# Designing a minibinder against ComJ

The binder covers a patch of strands and loops on Competence protein J (ComJ) from Hyphomicrobiales, where exposed backbone lies among hydrophobic and polar side chains. The target sequence, which may be a single domain, is: MIEFPLAVLYTQIQAFRAKLPRAGSLWTDDHVAQGFAWRPETVAFGVPDHDGQCVLQAAVADAPYSLADAVLWAVAVPFEVTTGKVSVGTVLNTRDLDVPVGRYSLVFEAWPGRERAGETYAFMLRLLFCPDAAPDFAILRKGEEITTDVVLRRDADPA

The starting design is a helical minibinder of 81 residues: MTFNAEAFYEMMAEHRDDEKAQRKIIAEARAQVPFMETENLESQLEATEIVLREPLPSEEVRRDLEEMRREVEEELRRQAQ

The predicted pose of the binder on its target:
Amino acid sequence: MIEFPLAVLYTQIQAFRAKLPRAGSLWTDDHVAQGFAWRPETVAFGVPDHDGQCVLQAAVADAPYSLADAVLWAVAVPFEVTTGKVSVGTVLNTRDLDVPVGRYSLVFEAWPGRERAGETYAFMLRLLFCPDAAPDFAILRKGEEITTDVVLRRDADPA
Amino acid sequence: MTFNAEAFYEMMAEHRDDEKAQRKIIAEARAQVPFMETENLESQLEATEIVLREPLPSEEVRRDLEEMRREVEEELRRQAQ
Repeated sequence: MIEFPLAVLYTQIQAFRAKLPRAGSLWTDDHVAQGFAWRPETVAFGVPDHDGQCVLQAAVADAPYSLADAVLWAVAVPFEVTTGKVSVGTVLNTRDLDVPVGRYSLVFEAWPGRERAGETYAFMLRLLFCPDAAPDFAILRKGEEITTDVVLRRDADPA
Repeated sequence: MTFNAEAFYEMMAEHRDDEKAQRKIIAEARAQVPFMETENLESQLEATEIVLREPLPSEEVRRDLEEMRREVEEELRRQAQ
């Protein structure tokens, strides 16, 4: 598990195969509506504009996934880990998580912001790699940030 | 923690007239300094010095960059021990 504060840049956070060159993707209105832009080995998740920092947590699941009541919005995407390292963060800064090679449902969750040690965070963000032999795209909770009931795009062009 | 110097140059240039955007970019870079490997800190220091030579939209942006430079230099010294 890794956890760190970050200032969200370009209203997104990213997860991609460590050392993947040019991991960014082009966002269309459909990507904005569904809250993510995905292509093989790289995905970005939308975070609405806000002041201040967030906390990003990333972990490999050790139990079946369960969507908590406090989660504001959440999506799941398929994610195949091929090298054992996944980079997470912003376009500017990333950290590597050791993730065993295999197939995952990568779940992104946004939780309500909290105060910690005198700092006010806008959102608590979570990336969870859930082992899954046949992962698929899902909108797990729309909240107010996702404006579609269904996944509109299962692909994205490189940026 | 990895620092993408090419992204930093591109983002600062894209927002050359936008103090708020530049300050947010710098704030993210500063927040990660304690977690950076030495090679990435050296790259960040070089990138910071390059941007400081450019025209800047405000004294606040200049101050943020100078504080970042100091923080990166201090962390490099800590890691050299």

Every structure and outcome here is computed, with nothing measured in a laboratory.

At the start, the binder's N-terminus and helix 1 lie along target residues 91–95 and reach L9 and Y10. Helix 2 meets target residues 5–9, T90, L92 and N93. Each step makes replacements in the binder and compares the result with the current lead, the best design up to that point.

## The loop and its neighboring helices

Step 1 is F35→Y, in the loop after helix 2, where the phenylalanine only grazes target R95. The variant comes out ahead in the prediction and becomes the current lead. Y35 rests against target P5. Aromatic rings stack well on proline, and the added hydroxyl may favor this placement.

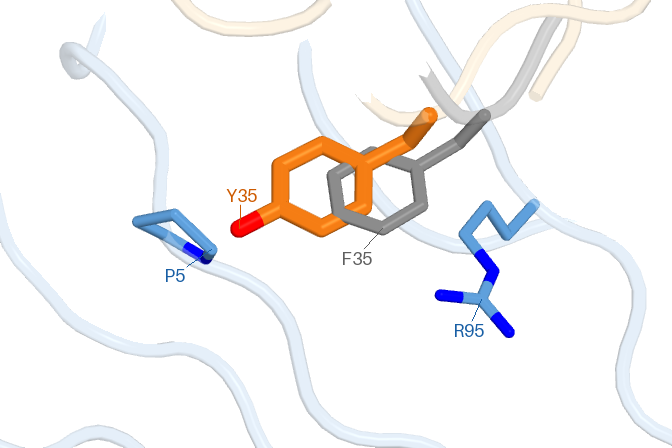
F35→Y beside target P5 and R95, with the old side chain gray, the new one orange and target residues blue. Throughout, dashed lines are the polar contacts of just the one model drawn; the discussion ignores those that don't recur across predictions.

Step 2 is E10→D + E28→H + A29→G. E10 brushes target R22, and A29 brushes target L92 and N93. E28 lies against target L6, A7, L9, T90 and L92, hydrogen bonding to T90 and the A7 backbone. The prediction puts this variant behind. D10 changes little, H28 keeps only A7 and L9, and G29 has no stable contact. Helix 1 gains contacts, but binder K24 loses its salt bridge to target D49, and binder Q32 its bond to the target P5 backbone. Helix 2 probably sits less securely, and glycine may also weaken the helix itself.

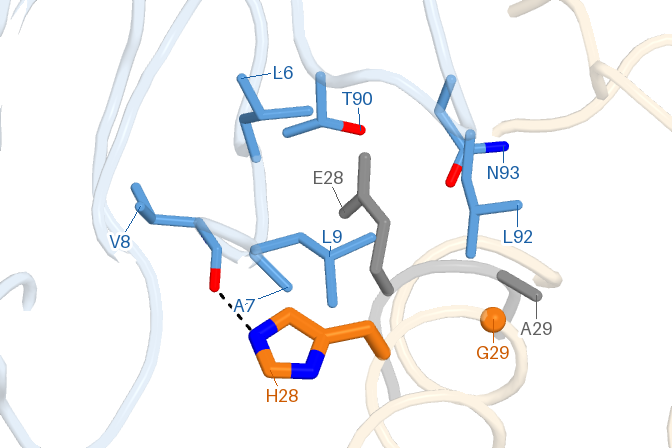
E28→H + A29→G among target residues 6–9, T90, L92 and N93.

Step 3 is E14→R + E37→Q. In the current lead, E14 makes only glancing contact with target Y10, and E37 has no lasting partner. This pair comes out ahead and is carried forward. R14 hydrogen bonds to Y10, while Q37 remains free. Arginine's reach may help, as may the removal of negative charge, but the replacements cannot be judged separately.

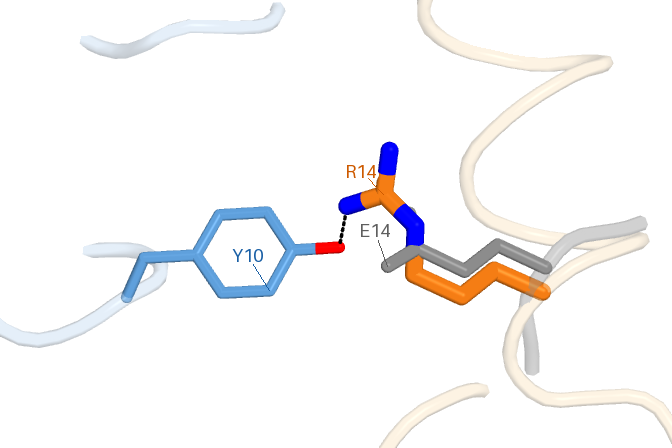
E14→R next to target Y10.

Step 4, I25→V + E28→K, alters helix 2. I25 skims target L9 and L92, and E28 holds the contacts described above. The variant falls far behind in the prediction, with no reliable placement on the target. Lysine cannot accept hydrogen bonds as glutamate does, and valine shortens a hydrophobic side chain. Either could contribute.

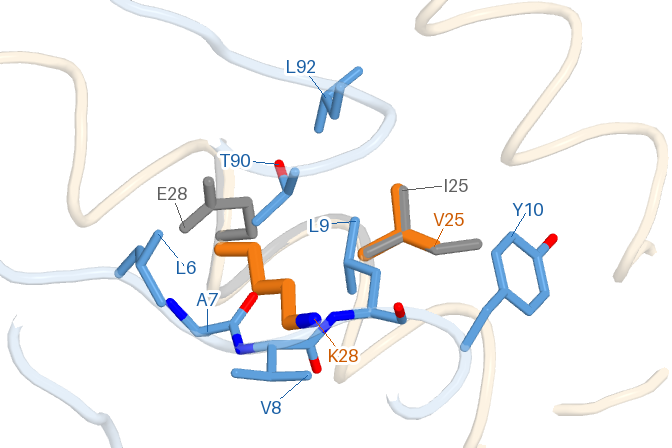
I25→V + E28→K, overlaid on the earlier pose near target residues 6–10, T90 and L92.

Step 5 is R14→H + Y35→D, replacing the residues that meet target Y10 and P5, respectively. It comes out far behind. H14 has no stable contact, and D35 turns from P5 to form a salt bridge with target R95. The new charge pair apparently cannot make up for the combined loss of a ring contact and a hydrogen bond.

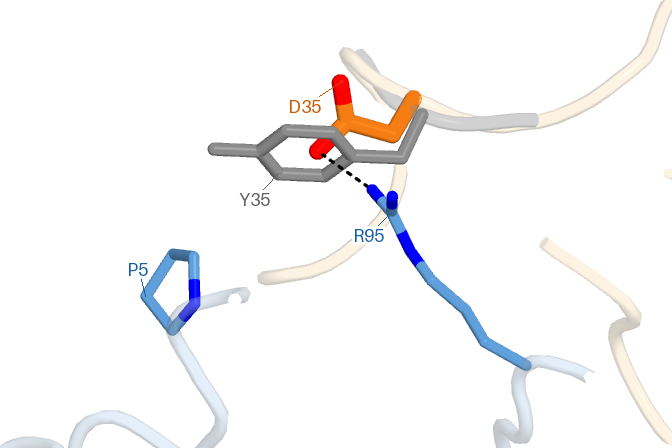
Y35→D with target P5 and R95.

## Around target V91, L92 and N93

Step 6 is F8→Y + I25→E. F8 rests on target L92, and I25 lightly touches target L9 and L92. The prediction places the pair far behind and leaves the binding mode uncertain. Both replacements add polarity beside leucines, which offer no side-chain partner for a hydroxyl or a charge, so the cost of shedding water is a plausible cause.

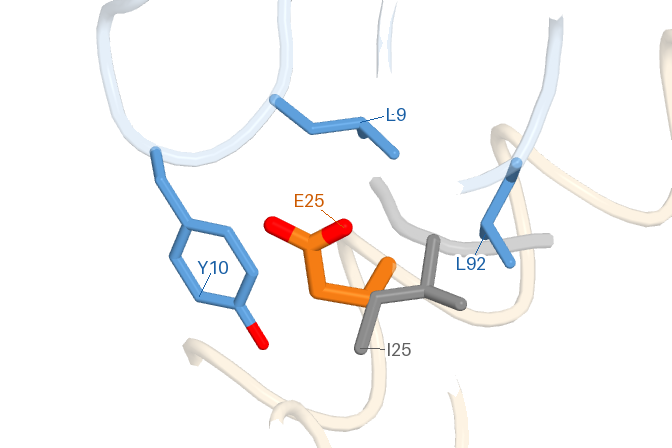
I25→E near target L9, Y10 and L92.

Step 7 is R14→K + K24→R + Q32→M. R14 bonds to target Y10 and K24 pairs with target D49. Q32 lies against target N93 and bonds to the P5 backbone. This variant also lands far behind, without a dependable pose. The first two replacements preserve charge but change shape, while methionine lacks glutamine's hydrogen-bonding amide. Which matters most is unresolved.

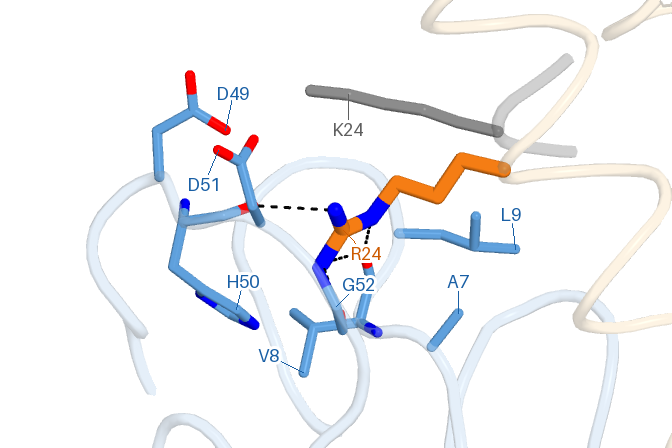
K24→R near target residues 7–9 and 49–52.

Step 8 is A7→V + F8→N, in helix 1, where A7 grazes target V91 and F8 covers target L92. It comes out far behind in the prediction. No trustworthy complex emerges to explain why, although a small, polar asparagine would be a poor substitute for a ring against leucine.

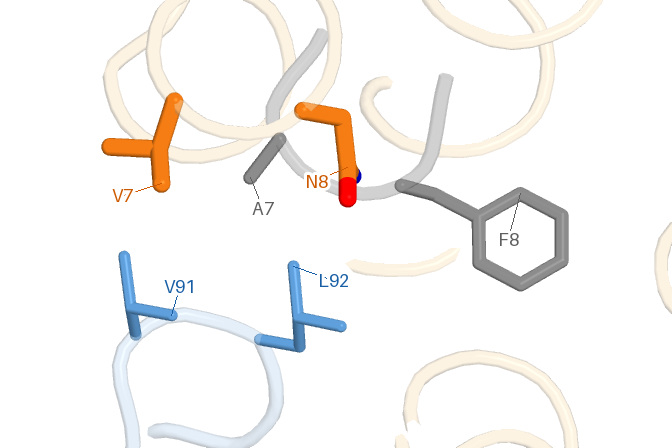
A7→V + F8→N beside target V91 and L92.

Step 9 is M1→I + R14→P + Q32→T. M1 lies against target F4 and residues 93–95, R14 bonds to target Y10, and Q32 meets target P5 and N93. Again the variant trails far behind, with its position undetermined. Proline may disrupt helix 1, and threonine may be too short to reach the P5 backbone.

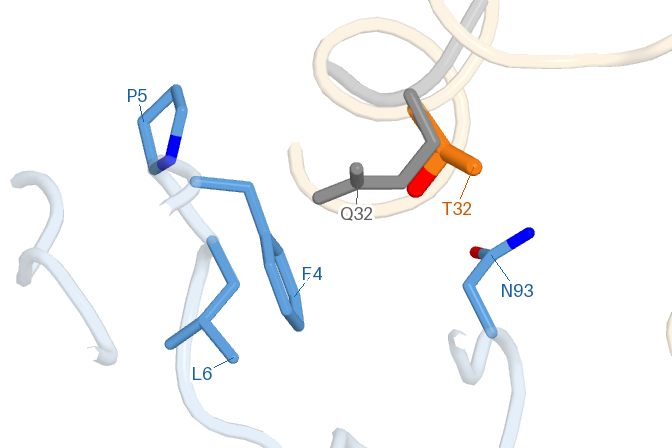
Q32→T, overlaid on the earlier pose near target F4, P5, L6 and N93.

Step 10 is A7→V + E28→L + Q44→Y. A7 just reaches target V91, E28 bonds to target A7 and T90, and Q44 in helix 3 has no steady partner. The trio comes out ahead in the prediction and becomes the current lead, with a shifted pose. V7 sits against target V91, L28 meets target L9, and Y44 hydrogen bonds to the target L92 backbone. Binder M1 loses much of its contact, while binder F3 gains V91 and binder N4 bonds to the backbone of target T90 and V91.

The gain may come from matching hydrophobic surfaces and engaging exposed backbone, though no single replacement can claim it. A7→V also appears in step 8, which shows how little a combined result says about each member.

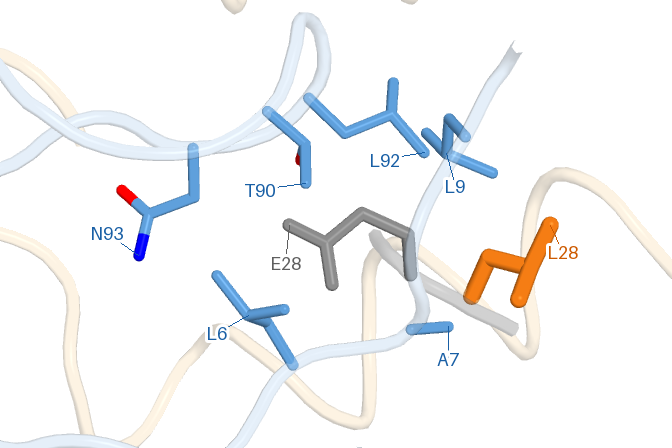
E28→L among target L6, A7, L9, T90, L92 and N93.

## The N-terminal end of helix 1

Step 11 is F3→R + T48→V. F3 lies on target V91, while T48 has no regular contact with the target. The prediction puts the variant ahead, and both replacements are kept. Neither new residue has a stable target contact, and binder N4 loses its bond to the target T90 backbone. The contacts do not explain this gain.

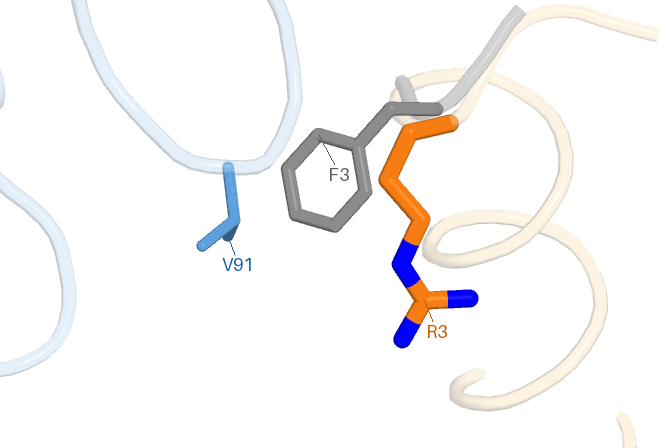
F3→R near target V91.

Step 12 is N4→P alone. N4 now lies against target L92 and N93 and hydrogen bonds to the backbone of V91 and T94, as well as the T94 side chain. The variant drops far behind. P4 still touches L92 and N93, but the bonds are gone. Proline has neither a side-chain amide nor a backbone NH, so the result suggests that this position needs to form hydrogen bonds as well as fill space.

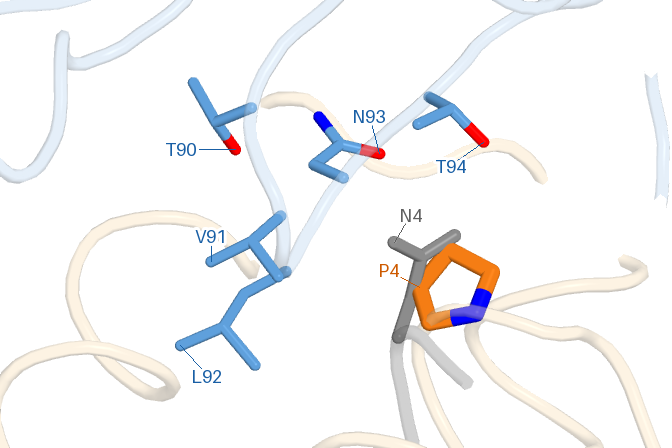
N4→P against target residues 90–94.

Step 13 is N4→A + F8→Y + A31→L. N4 holds those same bonds, F8 now only skims target L92, and A31 skims target Q53. It comes out far behind in the prediction, and the binder docks differently. A4 meets target L26, Y8 has no stable contact, and L31 lies against target Y10, Q12 and V91. Loss of the N4 bonds would fit step 12, but the other replacements may also drive the move.

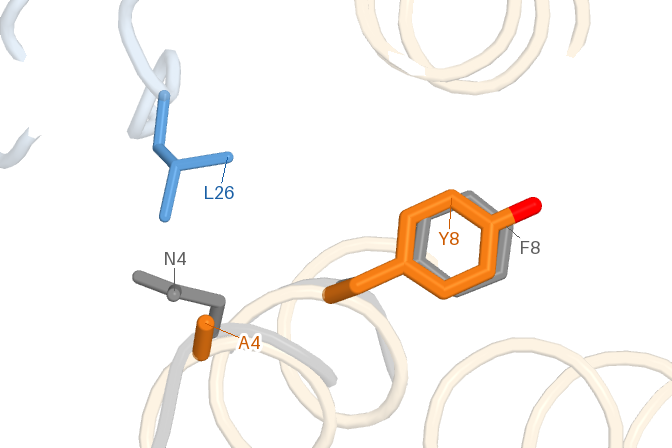
N4→A + F8→Y near target L26, with the old binder overlaid on the new pose.

## From the end of helix 2 into helix 3

Step 14 is Q37→R. In the current lead, Q37 rests against target R95 and D96, bonding to both the backbone and side chain of D96. The prediction leaves the variant far behind. R37 loses D96 and brings its positive charge close to target R95, so repulsion and lost bonds are the likely causes. Binder L28 gains contacts, M11 leaves target L92, and Q32 switches from the target P5 backbone to that of A7.

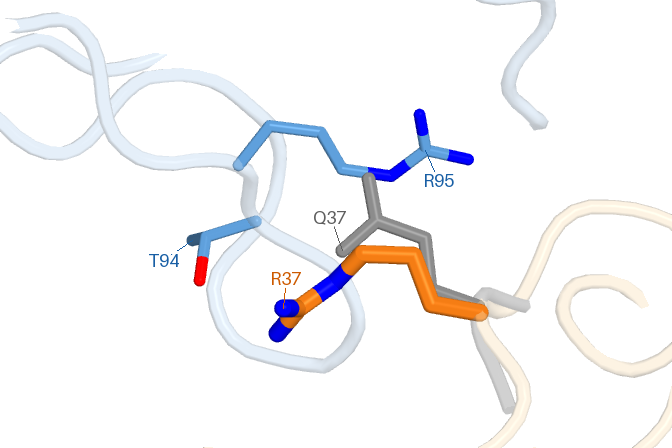
Q37→R near target T94 and R95, with the old binder overlaid on the new pose.

Step 15 is N40→F + Y44→M. N40 hydrogen bonds to target N93, and Y44 to the target L92 backbone. This pair finishes far behind, and no convincing pose is found. Neither new side chain can reproduce those bonds, which suggests that helix 3 needs polar groups here.

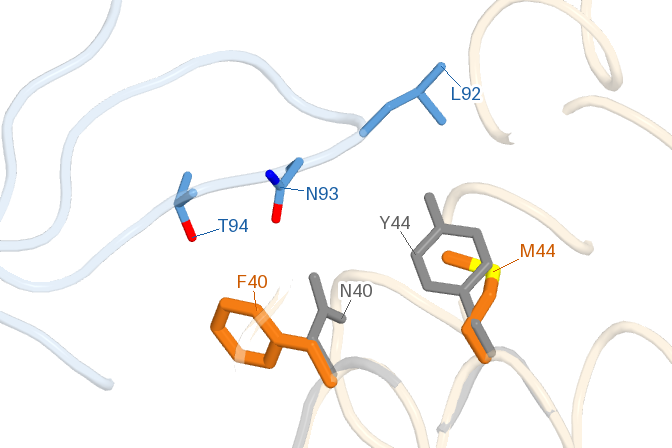
N40→F + Y44→M, overlaid on the earlier pose beside target L92, N93 and T94.

Step 16, Y35→F, reverses step 1. Y35 now lies against target F4 and P5, and its backbone bonds to target N93. The variant comes out far behind. F35 meets target P5, L6 and Q53, and its backbone bonds to N93 and R95, but it leaves F4. Binder Q32, M11 and L28 rearrange as in step 14. Tyrosine thus outperforms phenylalanine in two settings. No hydrogen bond from its hydroxyl is evident, so it may act by steering the ring's position.

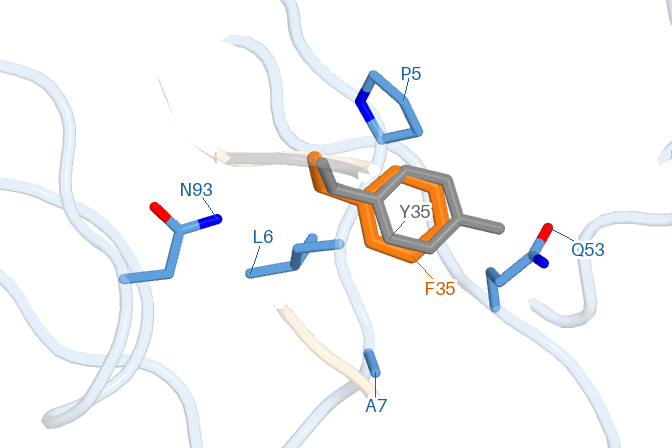
Y35→F near target residues 5–7, Q53 and N93, with the old binder overlaid on the new pose.

Step 17 is Q32→E + Y35→F. Q32 touches target L6 and N93 and bonds to N93 and the P5 backbone, while Y35 covers target F4 and P5. The prediction puts it far behind. F35 sits as in step 16, and E32 keeps N93 but bonds to the target A7 backbone instead of P5. Binder Q37 loses its bonds to target D96. Charged glutamate cannot donate a hydrogen bond to proline's carbonyl, but Y35→F alone already causes a large drop, so the effect of E32 is unclear.

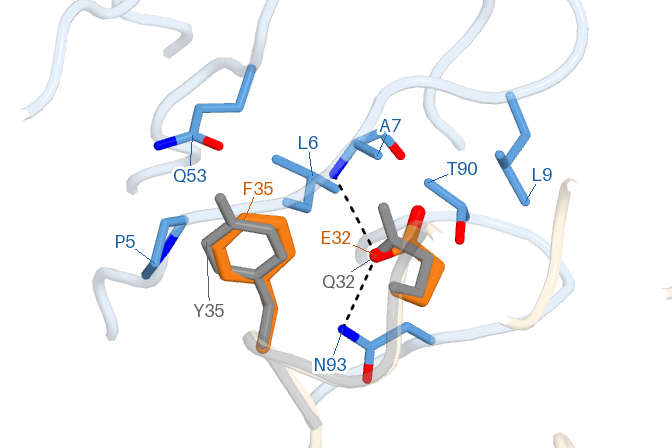
Q32→E + Y35→F near target residues 5–7, L9, Q53, T90 and N93, with the old binder overlaid on the new pose.

## What the ComJ surface favors

The best design is the one from step 11, carrying F3→R + A7→V + E14→R + E28→L + F35→Y + E37→Q + Q44→Y + T48→V. It comes out far ahead of the start in the prediction, with a confidently modelled interface. Its sequence is: MTRNAEVFYEMMARHRDDEKAQRKIIALARAQVPYMQTENLESYLEAVEIVLREPLPSEEVRRDLEEMRREVEEELRRQAQ

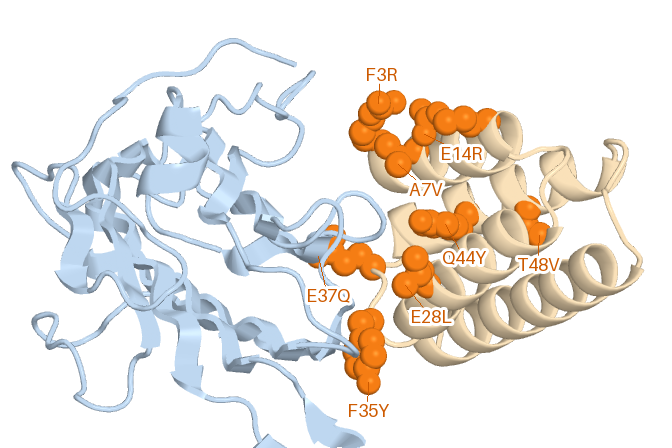
The whole final complex, with the target pale blue, the binder pale orange and side chains that differ from the start as orange spheres.

The predictions favor a binder that engages target residues 91–96 with neutral hydrogen-bonding side chains. Binder N4 serves target V91 and T94, Y44 the L92 backbone, Q32 and N40 serve N93, and Q37 serves D96. Q32 also bonds to the target P5 backbone, and binder Y35 covers target F4 and P5. Hydrophobic V7 and M11 on the binder rest on target V91 and L92, and binder E39 forms a salt bridge with target K19, although neither M11 nor E39 is varied here.

Single replacements give the firmest guidance: the predictions favor asparagine over proline at binder position 4, tyrosine over phenylalanine at 35, and glutamine over arginine at 37, beside target R95. With less certainty, the combined replacements argue against polar side chains at binder positions 8 and 25, and against removing the hydrogen-bonding groups at 32, 40 and 44.